# Shaping a Minibinder for Flavobacterium SecB

The target is the preprotein translocase subunit SecB from an unclassified Flavobacterium, possibly just one domain of it.

Target sequence: MENKDQISFGLRKITTEQFAIIESAFDKANQNIQIGNGLRFGFNLEKRVITVLLSVQFNQDKGPFLLLEIGCLFEIIPEHWKTLYDEDTKEIKIPIALARHLVVLAMGTLRGVLHAKTENTPFNMFLLPTINVTEMVKEDVTIKTIDSVELK

Starting 70-residue binder: MRRLVARLEPNLDSPDTGRHLATAPEAIALATGGEPEAYEFRRRIREDDDGERYLVVDIYYKDDEARRAQ

Computed backbone of the complex, before any changes:
């Protein structure tokens, strides 16, 4: 039993928020592919959950031809939750180190889910590239719970 | 051997589903080139163990052999 200064959490659930393969938007002769990523944080106050919503989108001129968005639901232990959630301001404040750690875990999950969902299709060759999590998360994350839709 | 033209899999229980491309008419239009009657649609509901409902829409050409001959 070691007393640590870090936040204890457990991954409770992985959701597929959306998935699409649109082959007609893919041109095999066009080598220009733009890859976009999205990151959002969700929450559930009753369950003490922080959700990392992470997406990837592969685009060409017509639009996206492959996209995936997942949610990774992390439950925080009650002792540590009270350090994140301020009842007076109704804000969840996620320290940058924790936010980056959760995003790294979600990135690996997104990569695996993308590979599995495209298995046995011509799109299995499209892998999630190496992504700089430090650039995706540059500061502490604040969620104003009044302005955000709570997740299930 | 049927060739998948598009697969759309929105999570119907996501609070963001109304903004997702996978639920938008634009995705159908993109996948079919604006000619949906030339395509075959297969729809089903998949529910996971936590009760999340997904609409899986698979879109195929009706006549791949005729298209290739042209």

Nothing here has been made or tested: structures and binding outcomes alike are computed.

The binder's first strand lies alongside a target strand, with Val5, Arg7, Glu9 and Asn11 pairing backbone to backbone with target Glu23, Ile21, Phe19 and Glu17, respectively. Its first helix reaches from target Arg40 to target Ile22 and Pro64, while its third strand meets target Lys13 and Thr16. Every substitution is in the binder, and each mutant is built on and compared with the incumbent, the best design so far.

## Mutant 1

If E9Y and D48L were adopted, would they be worth keeping?

Result: No, predicted binding declines. Binder Glu9 packs against target Phe19 and forms a salt bridge with target Lys117, which tyrosine cannot do; binder Asp48 only grazes target Lys13. The mutant has no reliable pose, so the cause stays open.

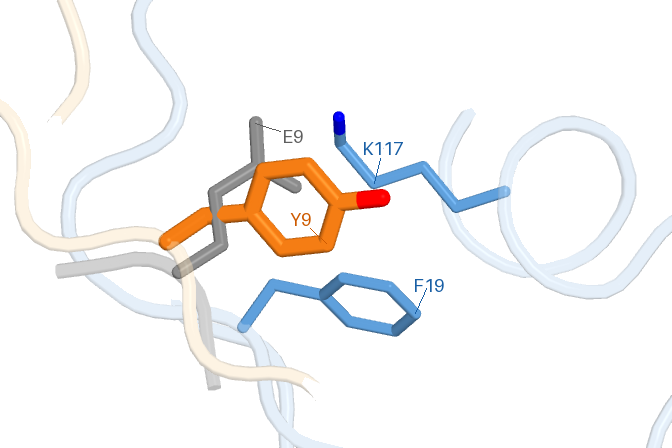
E9Y beside target Phe19 and Lys117, with the old side chain gray, the new one orange and target residues blue. Throughout, dashed lines are the polar contacts of just the one model drawn; a bond that most other predictions lack is treated as absent in the text.

## Mutant 2

Are A27L and L30I positive, negative or null for affinity?

Result: Strongly positive, by prediction, and this becomes the incumbent. Binder Ala27 scarcely reaches target Ile22, whereas leucine packs against both Ile22 and Leu67, plausibly filling a hydrophobic gap. Binder Ile30 trades leucine's contacts with target Ile22, Ser24, Ala25 and Lys62 for target Pro64. Binder His20 gains a hydrogen bond to target Glu69, and the Glu9 salt bridge disappears.

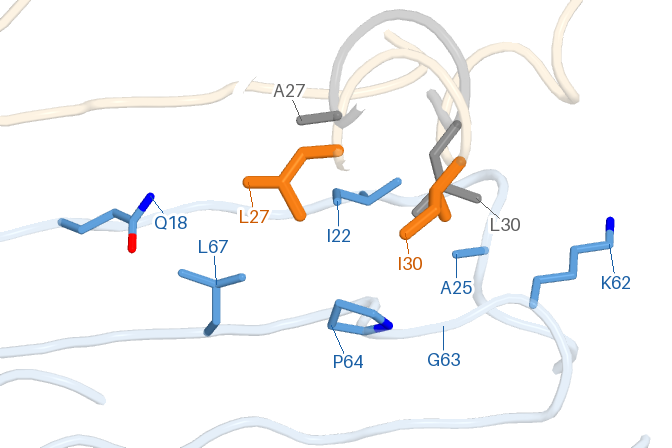
L30I and A27L with target Ile22, Ala25, Lys62, Pro64 and Leu67.

## Mutant 3

L4M, E9R, L27H and Y54E: keep or toss?

Result: Toss; modelled binding worsens sharply. No dependable pose emerges. Polar histidine may suit target Ile22 and Leu67 poorly, and arginine at binder position 9 could repel target Lys117, but neither effect is isolated.

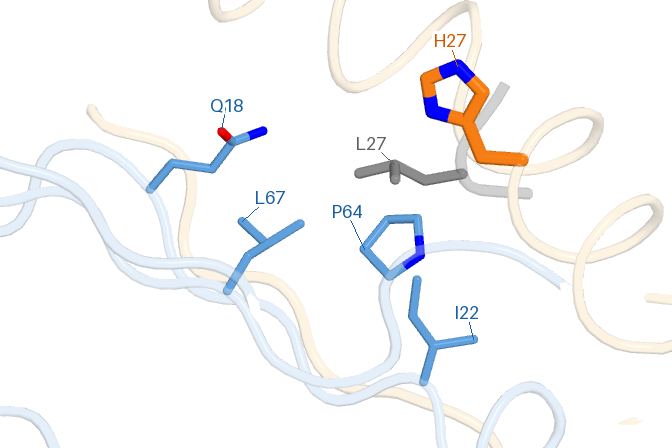
L27H, laid onto the incumbent's pose, with target Ile22, Pro64 and Leu67.

## Mutant 4

Would L4F, A6K, L8M and S14R be worth adopting?

Result: No, predicted binding falls steeply. In the incumbent, binder Ala6 and Leu8 rest on target Ile22, and binder Ser14 hydrogen-bonds to target Glu17. Longer side chains might crowd these sites, though the mutant's placement is too uncertain to tell.

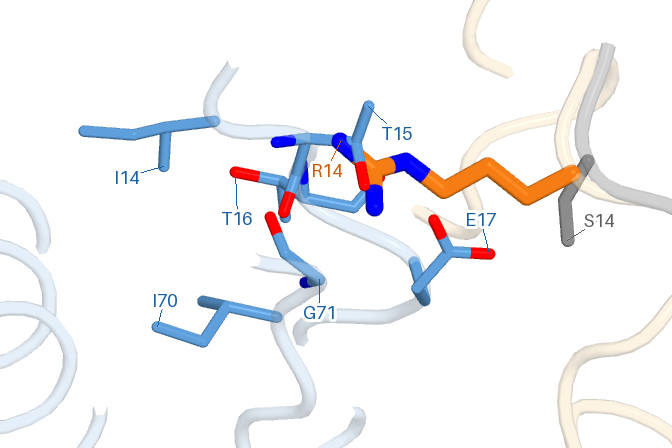
S14R, overlaid on the incumbent's pose, near target Thr15, Thr16 and Glu17.

## Mutant 5

How do L4K and D16N rate for affinity?

Result: Positive, the prediction says, and both carry forward. Binder Asp16 forms a salt bridge with target Arg40 but also lies near the negative target Glu69. Neutral asparagine gives up both interactions and hydrogen-bonds to target Glu17, perhaps a better fit among mixed charges. Binder Lys4, like leucine, only brushes target Glu23. Elsewhere, binder Arg19 settles against target Arg40, while binder Arg3 and His20 lose their bonds to target Glu23 and Glu69, respectively.

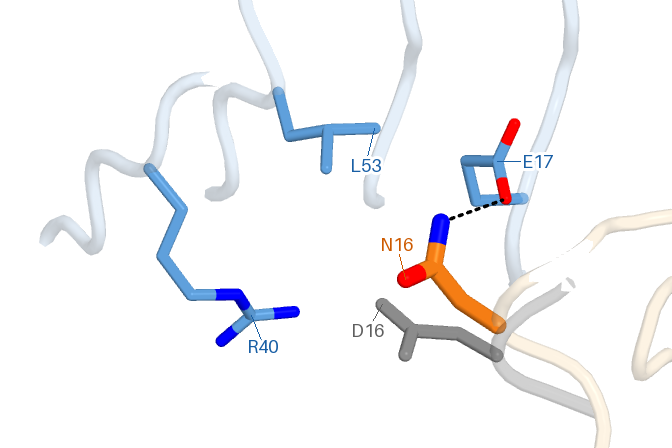
D16N with target Glu17, Arg40 and Leu53.

## Mutant 6

Keep or toss N11R, H20N, T23H and I30E?

Result: Toss; computed binding is far weaker. Binder Arg11 gains a salt bridge to target Glu17, but loses asparagine's hydrogen bond to the target Thr16 backbone and approaches the positive target Lys13. Binder Asn20 lacks histidine's packing on target Glu17 and Gln18, and His23 makes no lasting contact. Binder Glu30 touches more residues, yet placing a charge against target Ile22 and Pro64 may be costly.

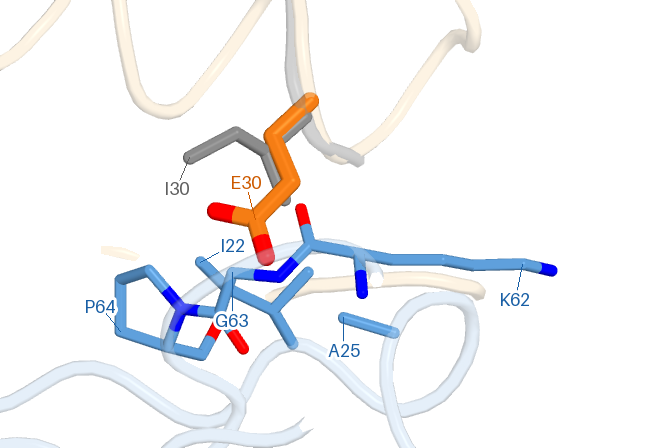
I30E with target Ile22, Ala25, Lys62, Gly63 and Pro64.

## Mutant 7

If R7F, N11Y, H20N and I30E went in, should they stay?

Result: No, expected binding drops heavily. No credible pose is found. Binder Arg7 and Asn11 both belong to the strand pairing, which aromatic replacements might disturb. H20N and I30E recur from mutant 6, again with other substitutions that obscure their effect.

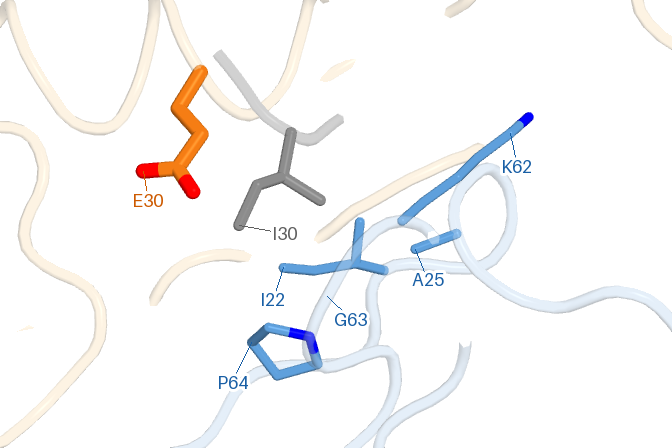
I30E, placed on the incumbent's pose, near target Ile22, Lys62 and Pro64.

## Mutant 8

Are N11Q, T23E, I30Y and A31S positive, negative or null?

Result: Strongly negative for predicted affinity. Glutamine's extra carbon could misplace the amide that binder Asn11 offers the target Thr16 backbone, and tyrosine may be too bulky beside target Pro64. Without a settled pose, both ideas remain guesses.

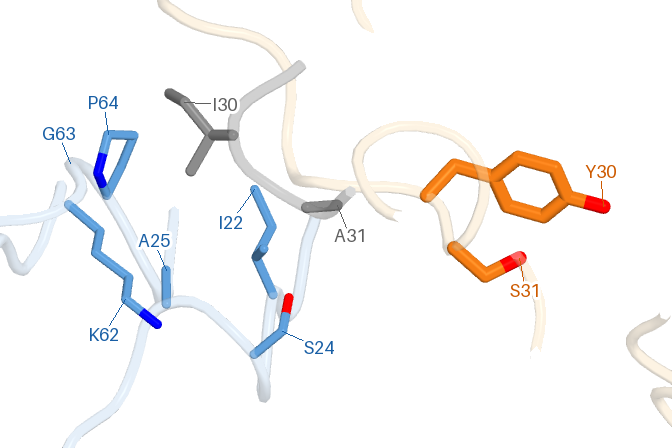
I30Y and A31S, superimposed on the incumbent's pose, with target Ile22, Ser24 and Pro64.

## Mutant 9

L8F, N11D, L27D and Y54V: keep or toss?

Result: Toss; modelled binding is much worse. The mutant cannot be placed with confidence. Aspartate at binder position 11 would face the like charge of target Glu17, and at 27 would meet nonpolar target Ile22 and Leu67; either could hurt.

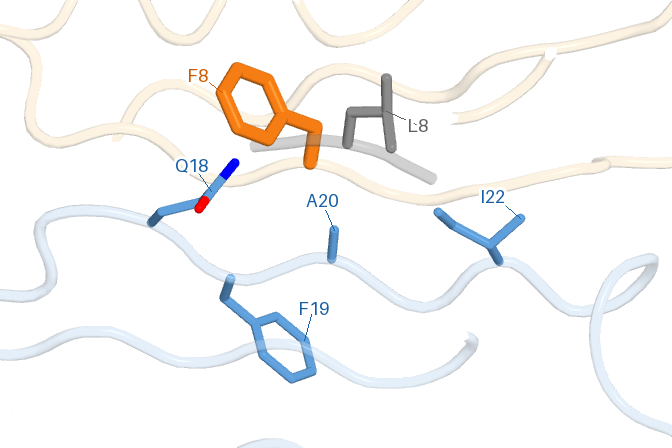
L8F with target Gln18, Phe19, Ala20 and Ile22.

## Mutant 10

Would R7N and A31H be worth keeping?

Result: No, predicted binding declines greatly. Binder Arg7 and Ala31 hydrogen-bond through their backbones, to target Ile21 and Ser24 respectively. Asparagine favors strands less, and histidine needs more room than alanine, but no trustworthy pose is available to check either explanation.

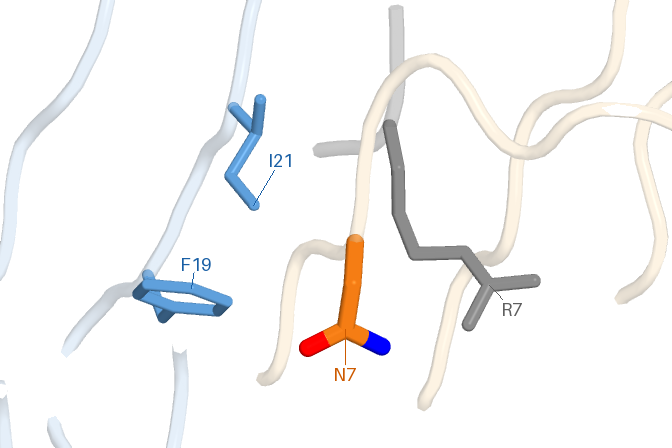
R7N beside target Phe19 and Ile21.

## Mutant 11

How do A6G, L8I, P10V and Y61E rate?

Result: Positive for computed affinity, giving a new incumbent. Binder Gly6 exchanges alanine's packing on target Ile22 for a backbone hydrogen bond to target Glu23. Binder Ile8 loosens its contact with target Ile22, Val10 barely meets the target, and position 61 stays clear of it. Isoleucine and valine favor strands, so the gain may come from backbone shape. Binder Glu9 regains its salt bridge and His20 its bond to target Glu69, though Leu27 slips off target Ile22.

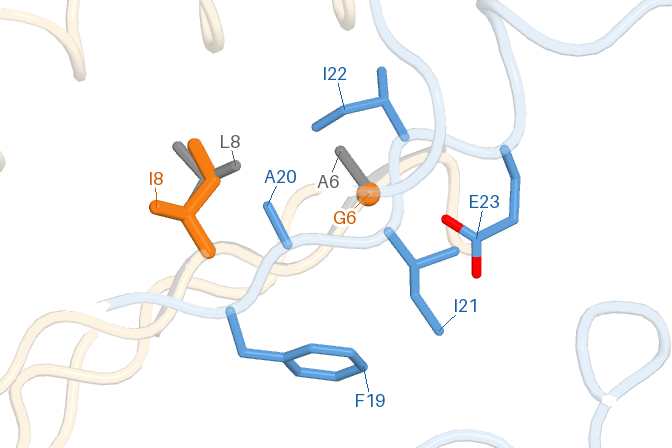
A6G and L8I along target Phe19 through Glu23.

## Mutant 12

Keep or toss E9K, R19G, I30H and R46Y?

Result: Toss; expected binding worsens greatly. Binder Lys9 turns the salt bridge with target Lys117 into a meeting of like charges. Binder Gly19 forfeits arginine's packing on target Arg40 and salt bridge to target Glu69. Binder His30 adds hydrogen bonds to the backbone of target Lys62 and Pro64, and Tyr46 removes a positive charge near target Lys117, but these apparently cannot compensate.

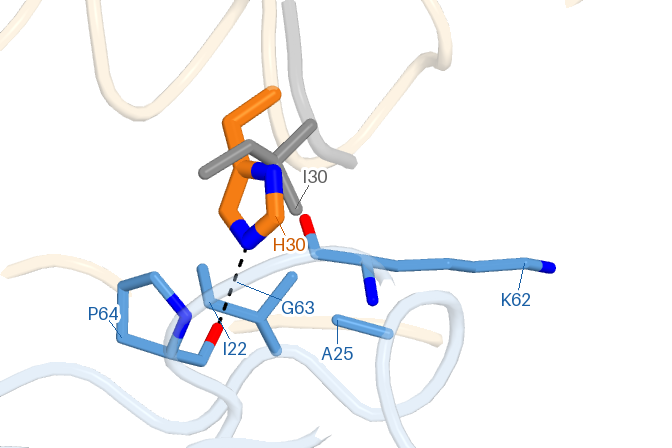
I30H with target Ile22, Ala25, Lys62, Gly63 and Pro64.

## Mutant 13

If R7K and E9L were adopted, would they earn their place?

Result: Not especially; predicted binding barely changes, and the incumbent stays. Both binder positions retain their backbone pairing, and Leu9 still packs on target Phe19. The salt bridge to target Lys117 is gone, which suggests it is dispensable.

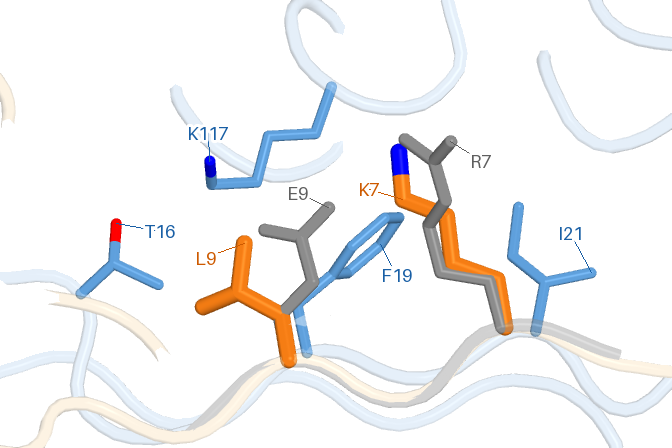
E9L and R7K with target Thr16, Phe19, Ile21 and Lys117.

## Mutant 14

Are K4H, R43I, R46E and Y54H positive, negative or null?

Result: Positive for modelled affinity, and all four carry forward. Binder His4 hydrogen-bonds to target Glu23, which lysine only skims. R46E removes a likely repulsion from target Lys117, while position 43 makes no stable contact. Binder His54 keeps tyrosine's packing on target Thr16 but loses its hydrogen bond. Binder Val5 adds a bond to target Ser24, and Leu27 returns to target Ile22. No single substitution can claim the gain.

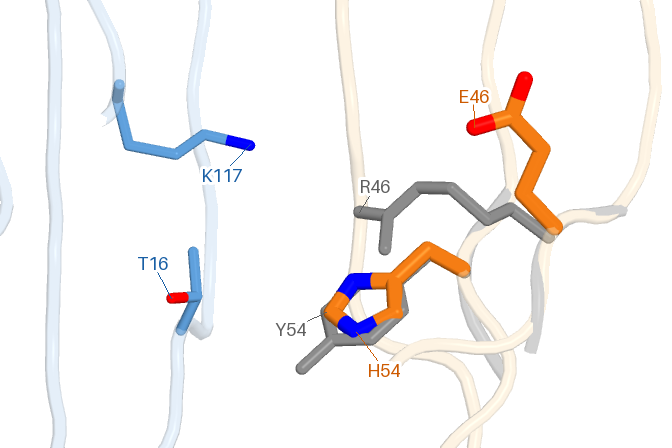
Y54H and R46E with target Thr16 and Lys117.

## Mutant 15

G6N and E9D: keep or toss?

Result: Toss; predicted binding worsens. Binder Asp9 loses the salt bridge to target Lys117, though mutant 13 tolerates that loss. The likelier trouble lies where the strand begins: binder Asn6 bonds to target Glu23 and Ser24, but Val5 loses its bonds to Ser24 and His4 its bond to Glu23.

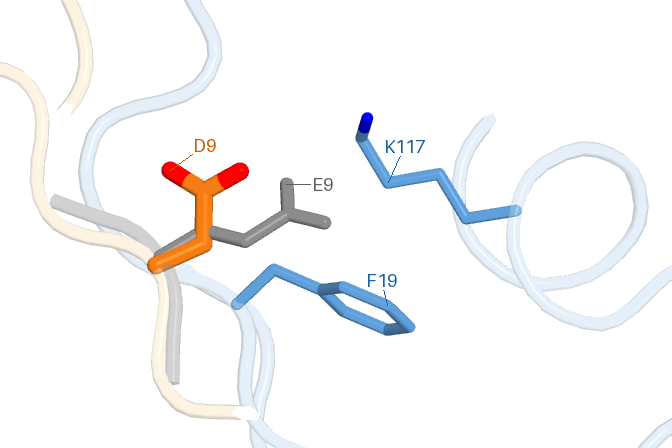
E9D beside target Phe19 and Lys117.

## Mutant 16

Would H4S and N16W be worth adopting?

Result: No, computed binding declines. The short binder Ser4 lacks histidine's hydrogen bond to target Glu23. Binder Trp16 extends asparagine's packing on target Leu53 to target Leu151, but binder Val5, Asn11 and His20 lose hydrogen bonds to target Ser24, Thr16 and Gln18, respectively. The larger ring may shift the binder.

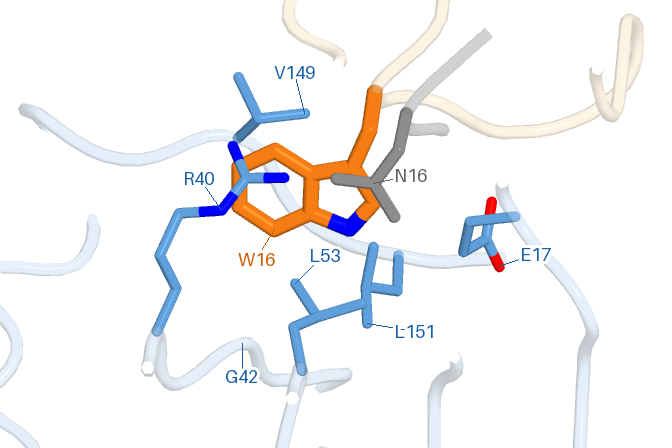
N16W with target Glu17, Arg40, Leu53, Val149 and Leu151.

## The resulting design

Mutant 14 is the overall best, with a confidently modelled interface and predicted binding far better than at the start. It combines the substitutions of mutants 2, 5, 11 and 14, with histidine superseding lysine at position 4.

Final sequence: MRRHVGRIEVNLDSPNTGRHLATAPELIAIATGGEPEAYEFRIRIEEDDDGERHLVVDIYEKDDEARRAQ

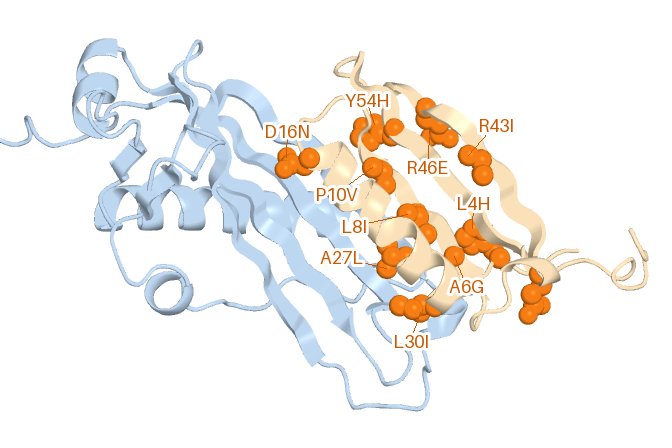
The final complex, with the target pale blue, the binder pale orange and side chains that differ from the start as orange spheres.

## What this target wants

Substitutions always come in groups here, so these preferences are inferences.

The predictions favor a binder strand paired through positions 5, 7, 9 and 11 with the target's edge from Glu17 to Ser24. They favor histidine at 4 to reach target Glu23, glycine at 6, strand-forming residues at 8 and 10, and asparagine at 11 to bond with the target Thr16 backbone. Position 7 accepts arginine or lysine, and position 9 glutamate or leucine against target Phe19.

On the binder helix, they favor leucine at 27 against target Ile22 and Leu67, isoleucine at 30 against target Pro64, and small alanine at 31. Neutral Asn16, Arg19 and hydrogen-bonding His20 suit the polar patch around target Glu17, Gln18, Arg40 and Glu69.

They disfavor polar or charged replacements at binder positions 27 and 30, replacing binder Asn11, and positive charge near target Lys117. Extra contacts appear to be a poor bargain when they cost the hydrogen bonds along the paired strand.